Engineer: The target is bis(5'-nucleosyl)-tetraphosphatase [asymmetrical] from unclassified Eubacteriales: MKYEKSCGAVIYRHNEDKIEYLLVFNKKAGANGHWGFPKGHKEGTENEYETAQREIFEEIGISVVFCGNTRAVTTYSPKEGIKKDAVYFLATPKSGQEIKLQHSEIAEYSWCSPEKARILLTYDAPVLDKIEKSM

The starting antibody Fv, numbered sequentially along each chain, is: VH: EVQLVESGGGLVQPGGSLRLSCAASGFTISGAGMHWVRKAPGKGLEWVARINAQSGYTRYADSVKGRFTISADTSKNTAYLQMNSLRAEDTAVYYCSRYSNSSDKPLDYWGQGTLVTVSS VL: DIQMTQSPSSLSASVGDRVTITCRASQDVKILLAWYQEKPGKAPKLLIYSASTLQSGVPSRFSGSRSGTDFTLTISSLQPEDFATYYCQQELSFPWTFGQGTKVEIK

Predicted starting complex, target first:
Amino acid sequence: MKYEKSCGAVIYRHNEDKIEYLLVFNKKAGANGHWGFPKGHKEGTENEYETAQREIFEEIGISVVFCGNTRAVTTYSPKEGIKKDAVYFLATPKSGQEIKLQHSEIAEYSWCSPEKARILLTYDAPVLDKIEKSM
Amino acid sequence: EVQLVESGGGLVQPGGSLRLSCAASGFTISGAGMHWVRKAPGKGLEWVARINAQSGYTRYADSVKGRFTISADTSKNTAYLQMNSLRAEDTAVYYCSRYSNSSDKPLDYWGQGTLVTVSS
Amino acid sequence: DIQMTQSPSSLSASVGDRVTITCRASQDVKILLAWYQEKPGKAPKLLIYSASTLQSGVPSRFSGSRSGTDFTLTISSLQPEDFATYYCQQELSFPWTFGQGTKVEIK
């Protein structure tokens, strides 16, 4: 059994007293991409927060502030013999930043209402459910 | 004030080409999806194409795929629609519209349109 | 592709009437449906998004609702400026598709 880990964040903001979540569309050939939260594979001796910060900056060009100790994990098998944890922290963007997409990986981004986010998310609506319980 | 101004429409023969422009002001197109939607005479609205101006990612309606190319120039804050191999059924008013990635709204601003007539 | 079927194709009504326009999706589009108003010689204008959320600046006599794959635009008390063609549009998946339109004529 081999273990893998990815780390990212559920990034939110308030827009006129409404919560919006930042979703990214992961680029694939044709219509096969999917909406999710920014995340990526843990590298070297990084801790989970270091991985999340690096991947967020690489993918969408912003820095975030992590909110308290809020953490959600999903565990799955991407193929036989592999077990993967995807770890998500709750975060807000630092002020005064523009989204700058990593073109090779991220095709789109969108700030979504909670309901629209749950509709668009291919796999990660349960992550949002877990995160929102601690908000 | 958000504005979208289409230009480049006109009369063209079947098999011909036109390039439409959509000049944006009041927002930066790098924060948006730029769309073309057309309305043929006596018909309803038909979505044609989308580009994310920052990533260059594109989508097309099947009716135009292979013939039309959407593009964007962020330095000019302008989107384009290159229309090749035009057919009579491409006759329409072509609207440019935006999908703002910084709001949860669909096509919230539209230009006034530019007429394309494909006729021998 | 997701087909959007509007009914009726046209209607006539008097000022003050309640008007209802229906849009049916061929597949579940959740709440990812918008309504647009088009007046002669003018660009379409967004009225309602997310099935029931009213766009800023749109009069409160306009409302939208959803029951499964059936969506309804309602004008509670028709005004002279509401003479227009109305379109629904799904935004769940590309290609984005519009209904055929409903022309509202004032008697």

Analyst: Every structure here is a computed model, and every binding outcome is a prediction from it rather than a measurement.

Engineer: Heavy-chain N101, in CDR-H3, rests against target Y109 and forms a backbone-to-backbone hydrogen bond with target W111. What does N101->Q do to the strength of the complex?

Analyst: It is predicted to weaken it. Glutamine keeps both contacts, but heavy-chain N52 loses its hydrogen bond to target E108, while heavy-chain D104 gains contact with target K116. The extra methylene may nudge the neighbouring loops. The starting sequence remains the template, the best design so far.

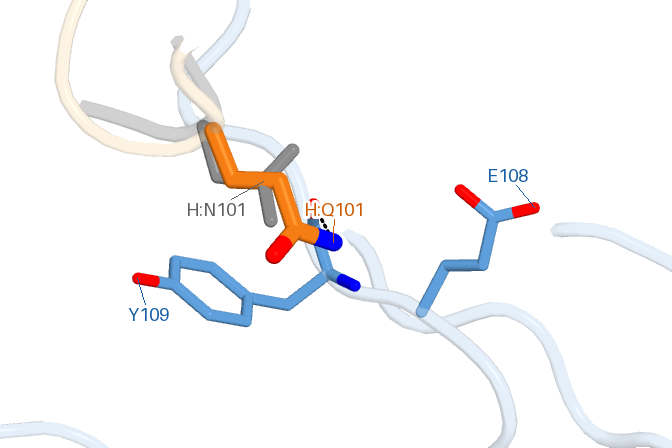
Heavy-chain N101->Q near target E108 and Y109, with the old side chain gray, the new one orange and target residues blue. Only one of the repeated predictions is pictured each time, with dashes for its possible hydrogen bonds; the text follows the consensus of the predictions, so the two can differ.

Engineer: Light-chain I31, in CDR-L1, lies against E115 and I119 on a target helix. Is I31->L better, worse or a tie?

Analyst: Far worse, by prediction. Leucine keeps I119 but loses E115. The two side chains are the same size, so shape is the likely issue: isoleucine branches closer to the backbone, which may suit this helix surface.

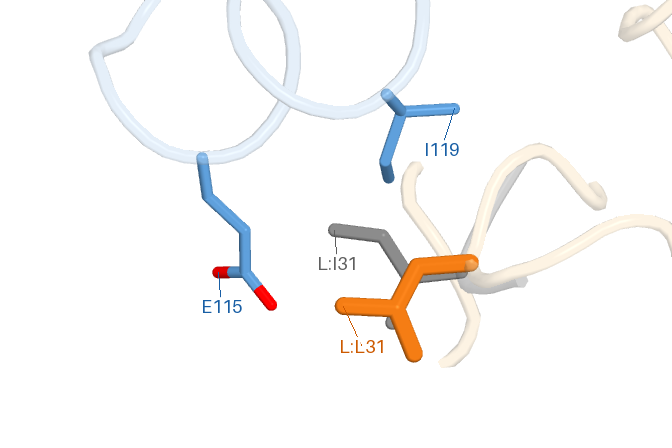
Light-chain I31->L beside target E115 and I119.

Engineer: Heavy-chain A53, in CDR-H2, has no steady contact with the target. How would binding shift with A53->P?

Analyst: It would probably strengthen, and this design becomes the template. Proline makes no steady contact either. Heavy-chain Q54 lets go of target K100, and heavy-chain D104 packs against target K116, but that gain also appears in both weaker designs. The contacts don't explain the result; proline may hold the loop in a useful shape.

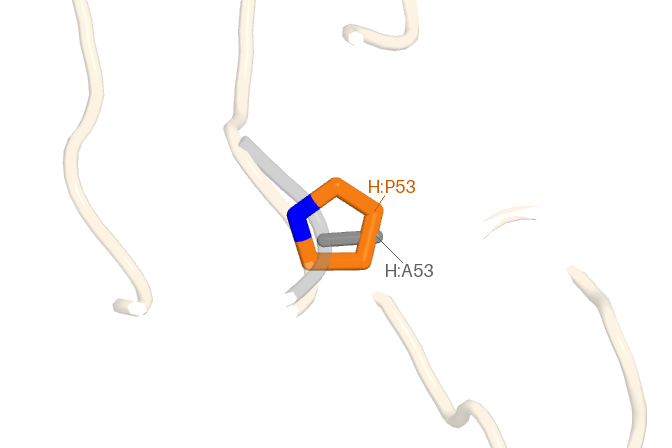
Heavy-chain A53->P, with no target residue close enough to be drawn.

Engineer: Heavy-chain Y99, in CDR-H3, hydrogen-bonds to target K116. Does the Y99->D design bind better or worse than the template?

Analyst: Better; predicted binding improves, so the template now carries A53->P/Y99->D. Aspartate has no steady target contact itself. However, heavy-chain S103 gains hydrogen bonds to target N15 and E20, while heavy-chain S102 gives up its backbone bond to target R13. Removing the bulky ring plausibly lets the loop settle against these polar strand residues.

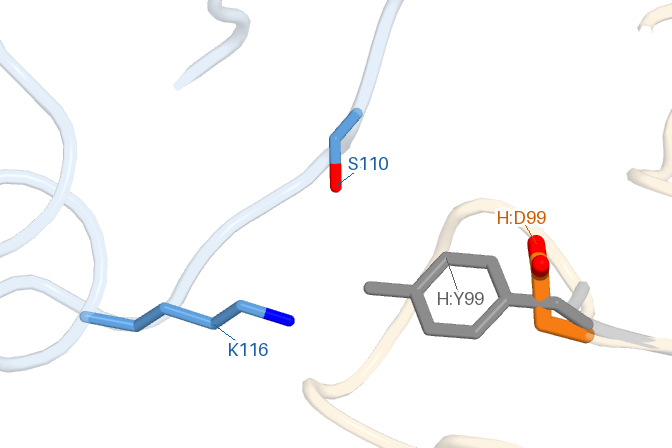
Heavy-chain Y99->D with target S110 and K116.

Engineer: In this template, heavy-chain Y57 of CDR-H2 packs against target F25, K27, A107 and E108. Does Y57->V give better affinity?

Analyst: No, poorer predicted affinity. Valine reaches only A107, and a new backbone hydrogen bond from heavy-chain S55 to target K27 doesn't compensate. A small branched side chain probably cannot cover the patch that the flat ring spans.

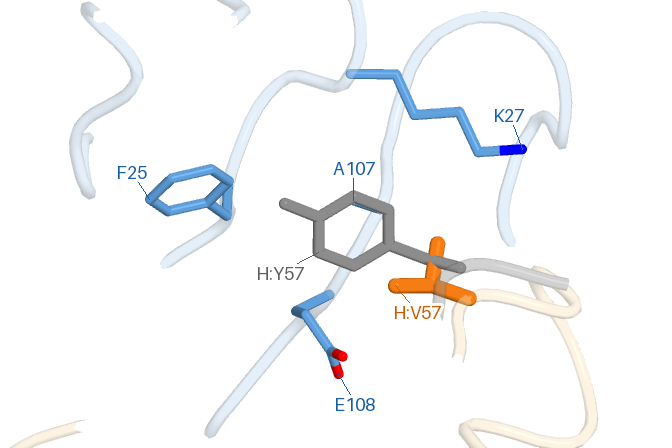
Heavy-chain Y57->V with target F25, K27, A107 and E108.

Engineer: What does the somewhat larger Y57->I do to the complex, replacing that same heavy-chain ring?

Analyst: It weakens it greatly in the prediction. Isoleucine touches target K27 and A107 but misses F25 and E108, and heavy-chain S103 loses a backbone bond with target W111. It covers more than valine yet fares worse, so adding aliphatic bulk seems no substitute for the ring. Y57 stays.

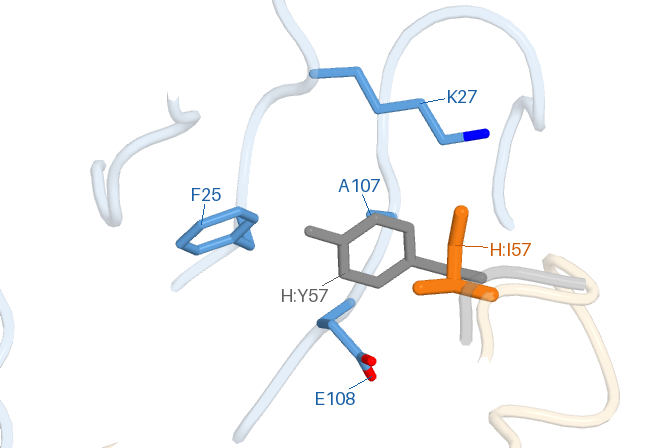
Heavy-chain Y57->I with target F25, K27, A107 and E108.

Engineer: Heavy-chain G31, in CDR-H1, hydrogen-bonds through its backbone to target Y109. How would you tag G31->Y: better, worse or tie?

Analyst: A predicted tie. The backbone bond goes, and the tyrosine leans on target E98 instead. One contact seems to offset the other, and the template keeps glycine.

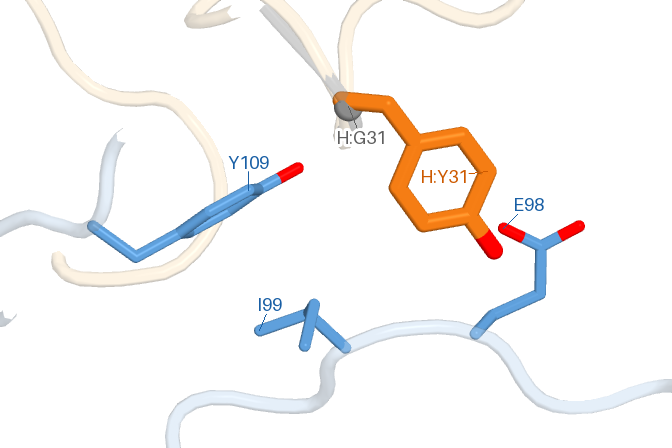
Heavy-chain G31->Y with target E98, I99 and Y109.

Engineer: Heavy-chain Q54 hydrogen-bonds to the backbone of target I99 and L101, both in a loop, and packs against L101. How would binding shift with Q54->M?

Analyst: It would probably not shift. Methionine gives up those hydrogen bonds but nestles against target I99, K100, L101 and Y109. This spot offers both exposed backbone and nonpolar surface, so either chemistry appears to serve. Q54 stays.

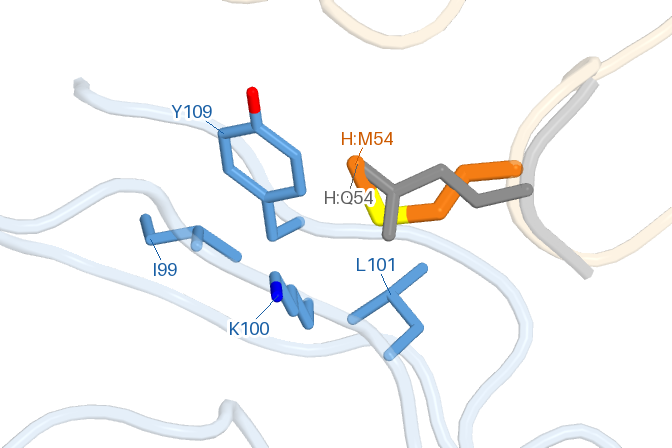
Heavy-chain Q54->M with target I99, K100, L101 and Y109.

Engineer: Back at heavy-chain N101, which touches target Y109 and pairs with the W111 backbone, does N101->V bind better or worse than the template?

Analyst: Worse; predicted binding drops sharply. Valine keeps both contacts, but heavy-chain S103 loses its side-chain bonds to target N15 and E20 and its backbone bond with W111. Asparagine may support a loop shape that a branched, nonpolar residue disturbs.

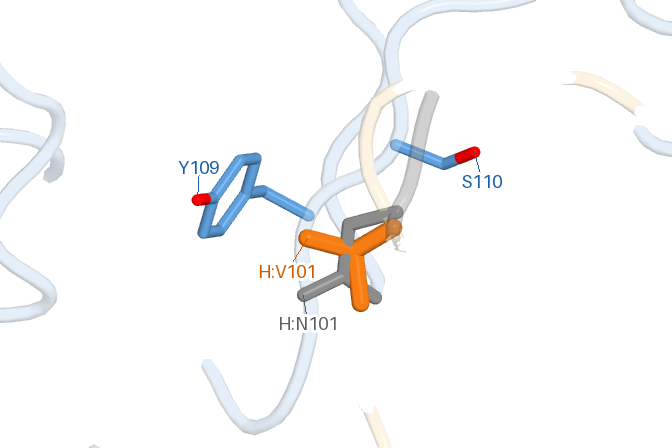
Heavy-chain N101->V beside target Y109 and S110.

Engineer: In the current template, light-chain I31 packs only against target E115. Does I31->T give better affinity?

Analyst: No, about equal predicted affinity, so isoleucine stays. Threonine keeps the E115 contact and adds a hydrogen bond to it. Like isoleucine and unlike leucine, it branches at the beta carbon, which suggests that shape matters more here than hydrophobicity, though leucine was judged on an earlier template.

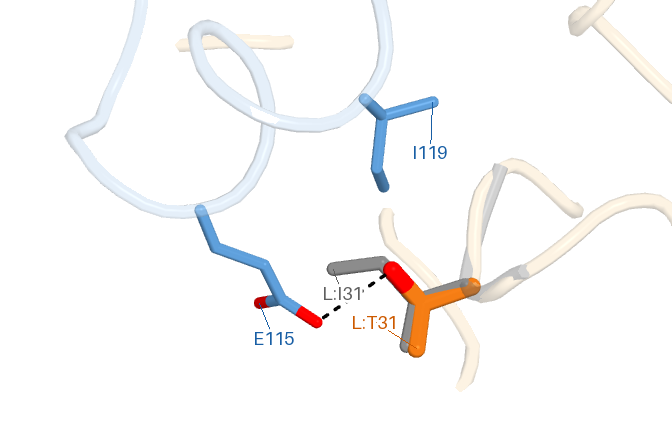
Light-chain I31->T beside target E115 and I119.

Engineer: What does heavy-chain N101->P do to the complex, given asparagine's contacts with target Y109 and W111?

Analyst: It is predicted to weaken it greatly. Proline retains both contacts. Heavy-chain S102 gains hydrogen bonds to target R13 and Y109, and heavy-chain D104 gains a salt bridge with target K116, but heavy-chain S103 loses its bonds to target N15 and E20. Glutamine, valine and proline all preserve the local contacts and disrupt others, so asparagine's role is probably to position the loops.

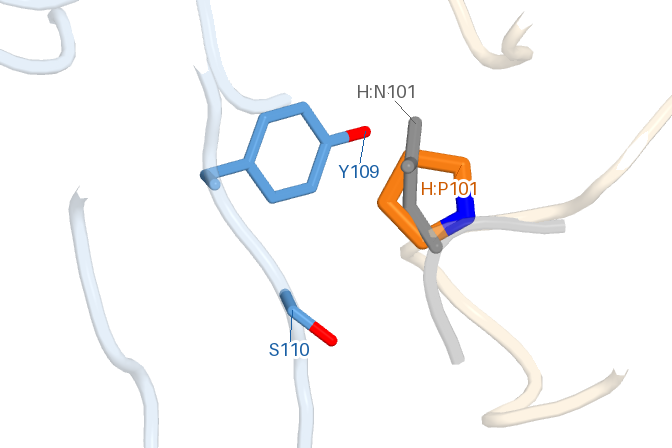
Heavy-chain N101->P beside target Y109 and S110.

Engineer: Heavy-chain N52, in CDR-H2, both hydrogen-bonds to and packs against target E108. Is N52->L better, worse or a tie?

Analyst: Much worse in the model. Leucine still touches E108 but cannot bond to its carboxylate. Heavy-chain Q54, S55 and Y57 also lose their packing against target L101, A107 and F25, respectively. New links from heavy-chain R59 to E108 and heavy-chain S102 to target N15 don't make up for this. The small amide likely helps seat the whole of CDR-H2.

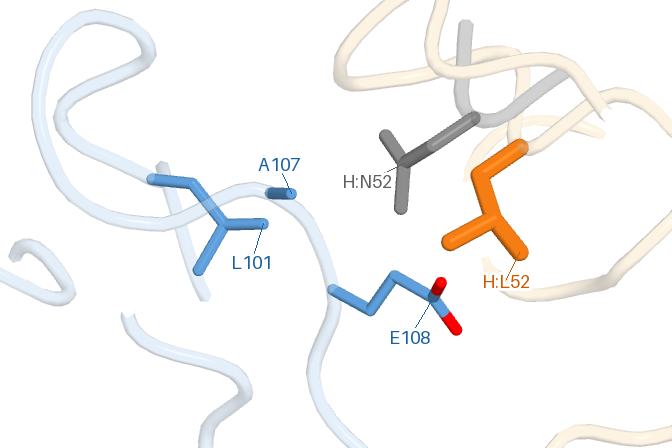
Heavy-chain N52->L with target L101, A107 and E108.

Engineer: Heavy-chain S102, in CDR-H3, hydrogen-bonds to target R13. How would binding shift with S102->R?

Analyst: It would likely weaken. Arginine bonds to R13 through its backbone and forms a salt bridge with target E98, but heavy-chain S103 again loses target N15 and E20. Accommodating the long side chain may pull the loop away from them, at a cost the salt bridge doesn't repay.

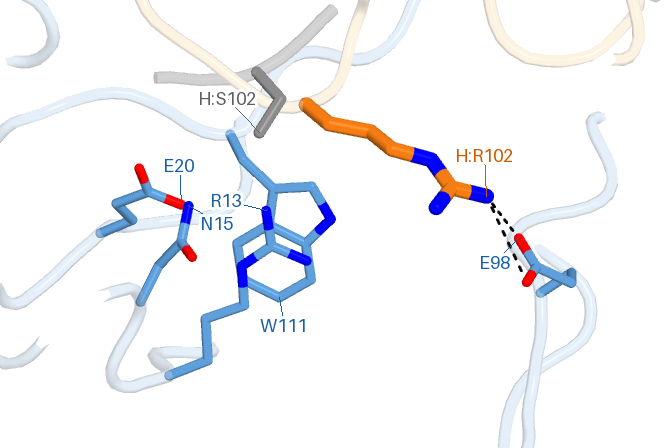
Heavy-chain S102->R with target R13, N15, E20, E98 and W111.

Engineer: Light-chain L32, in CDR-L1, packs against K116 and I119 on the target helix. Does L32->G bind better or worse than the template?

Analyst: Worse; predicted binding falls steeply. Glycine only grazes K116 and loses I119. Heavy-chain CDR-H3 picks up hydrogen bonds to target Y109, S110 and W111, while its S103 releases N15 and E20. Leucine probably supplies nonpolar packing on the helix and helps keep that neighbouring loop in place.

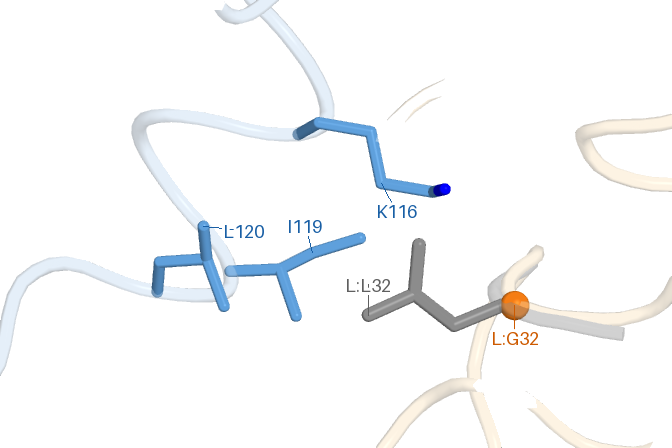
Light-chain L32->G with target K116, I119 and L120.

Engineer: Which design comes out best overall?

Analyst: The one with heavy-chain A53->P/Y99->D, predicted to bind far better than the start, with a confidently modelled interface. Its sequence is: VH: EVQLVESGGGLVQPGGSLRLSCAASGFTISGAGMHWVRKAPGKGLEWVARINPQSGYTRYADSVKGRFTISADTSKNTAYLQMNSLRAEDTAVYYCSRDSNSSDKPLDYWGQGTLVTVSS VL: DIQMTQSPSSLSASVGDRVTITCRASQDVKILLAWYQEKPGKAPKLLIYSASTLQSGVPSRFSGSRSGTDFTLTISSLQPEDFATYYCQQELSFPWTFGQGTKVEIK

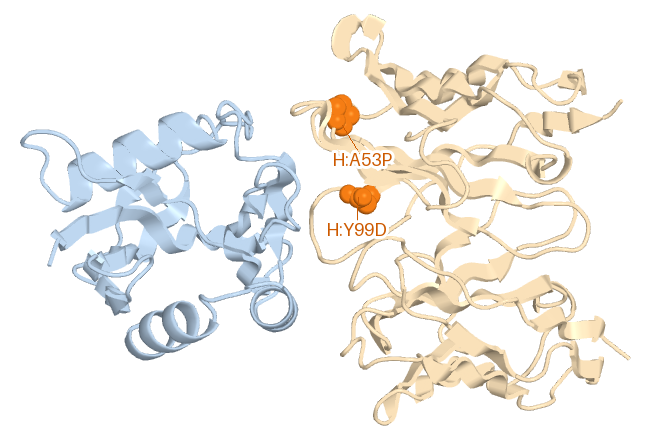
The whole final complex, with the target pale blue, the binder pale orange and the side chains that differ from the start as orange spheres.

Engineer: So what does this target want from a binder?

Analyst: The predictions favor three cooperating patches. Around target E108, heavy-chain R50 supplies a salt bridge, N52 a small hydrogen-bonding amide, and Y57 a ring that reaches target F25. Along the target's strands, heavy-chain N101 and S103 pair with the W111 backbone, and the small polar S102 and S103 bond to target R13, N15 and E20, with heavy-chain D104 holding target S113 nearby. On the helix, light-chain K30 and L32 cover target I119, and a beta-branched residue at light-chain 31 meets target E115.

They also favor proline at heavy-chain 53 and aspartate at 99, which seem to help by shaping loops, since neither steadily touches the target. Heavy-chain 31 tolerates tyrosine, and 54 methionine.

They argue against replacing heavy-chain N101, putting aliphatic residues at heavy-chain 52 or 57 or arginine at 102, and using leucine at light-chain 31 or glycine at 32. Above all, new contacts don't appear to pay when they cost heavy-chain S103 its hold on target N15 and E20.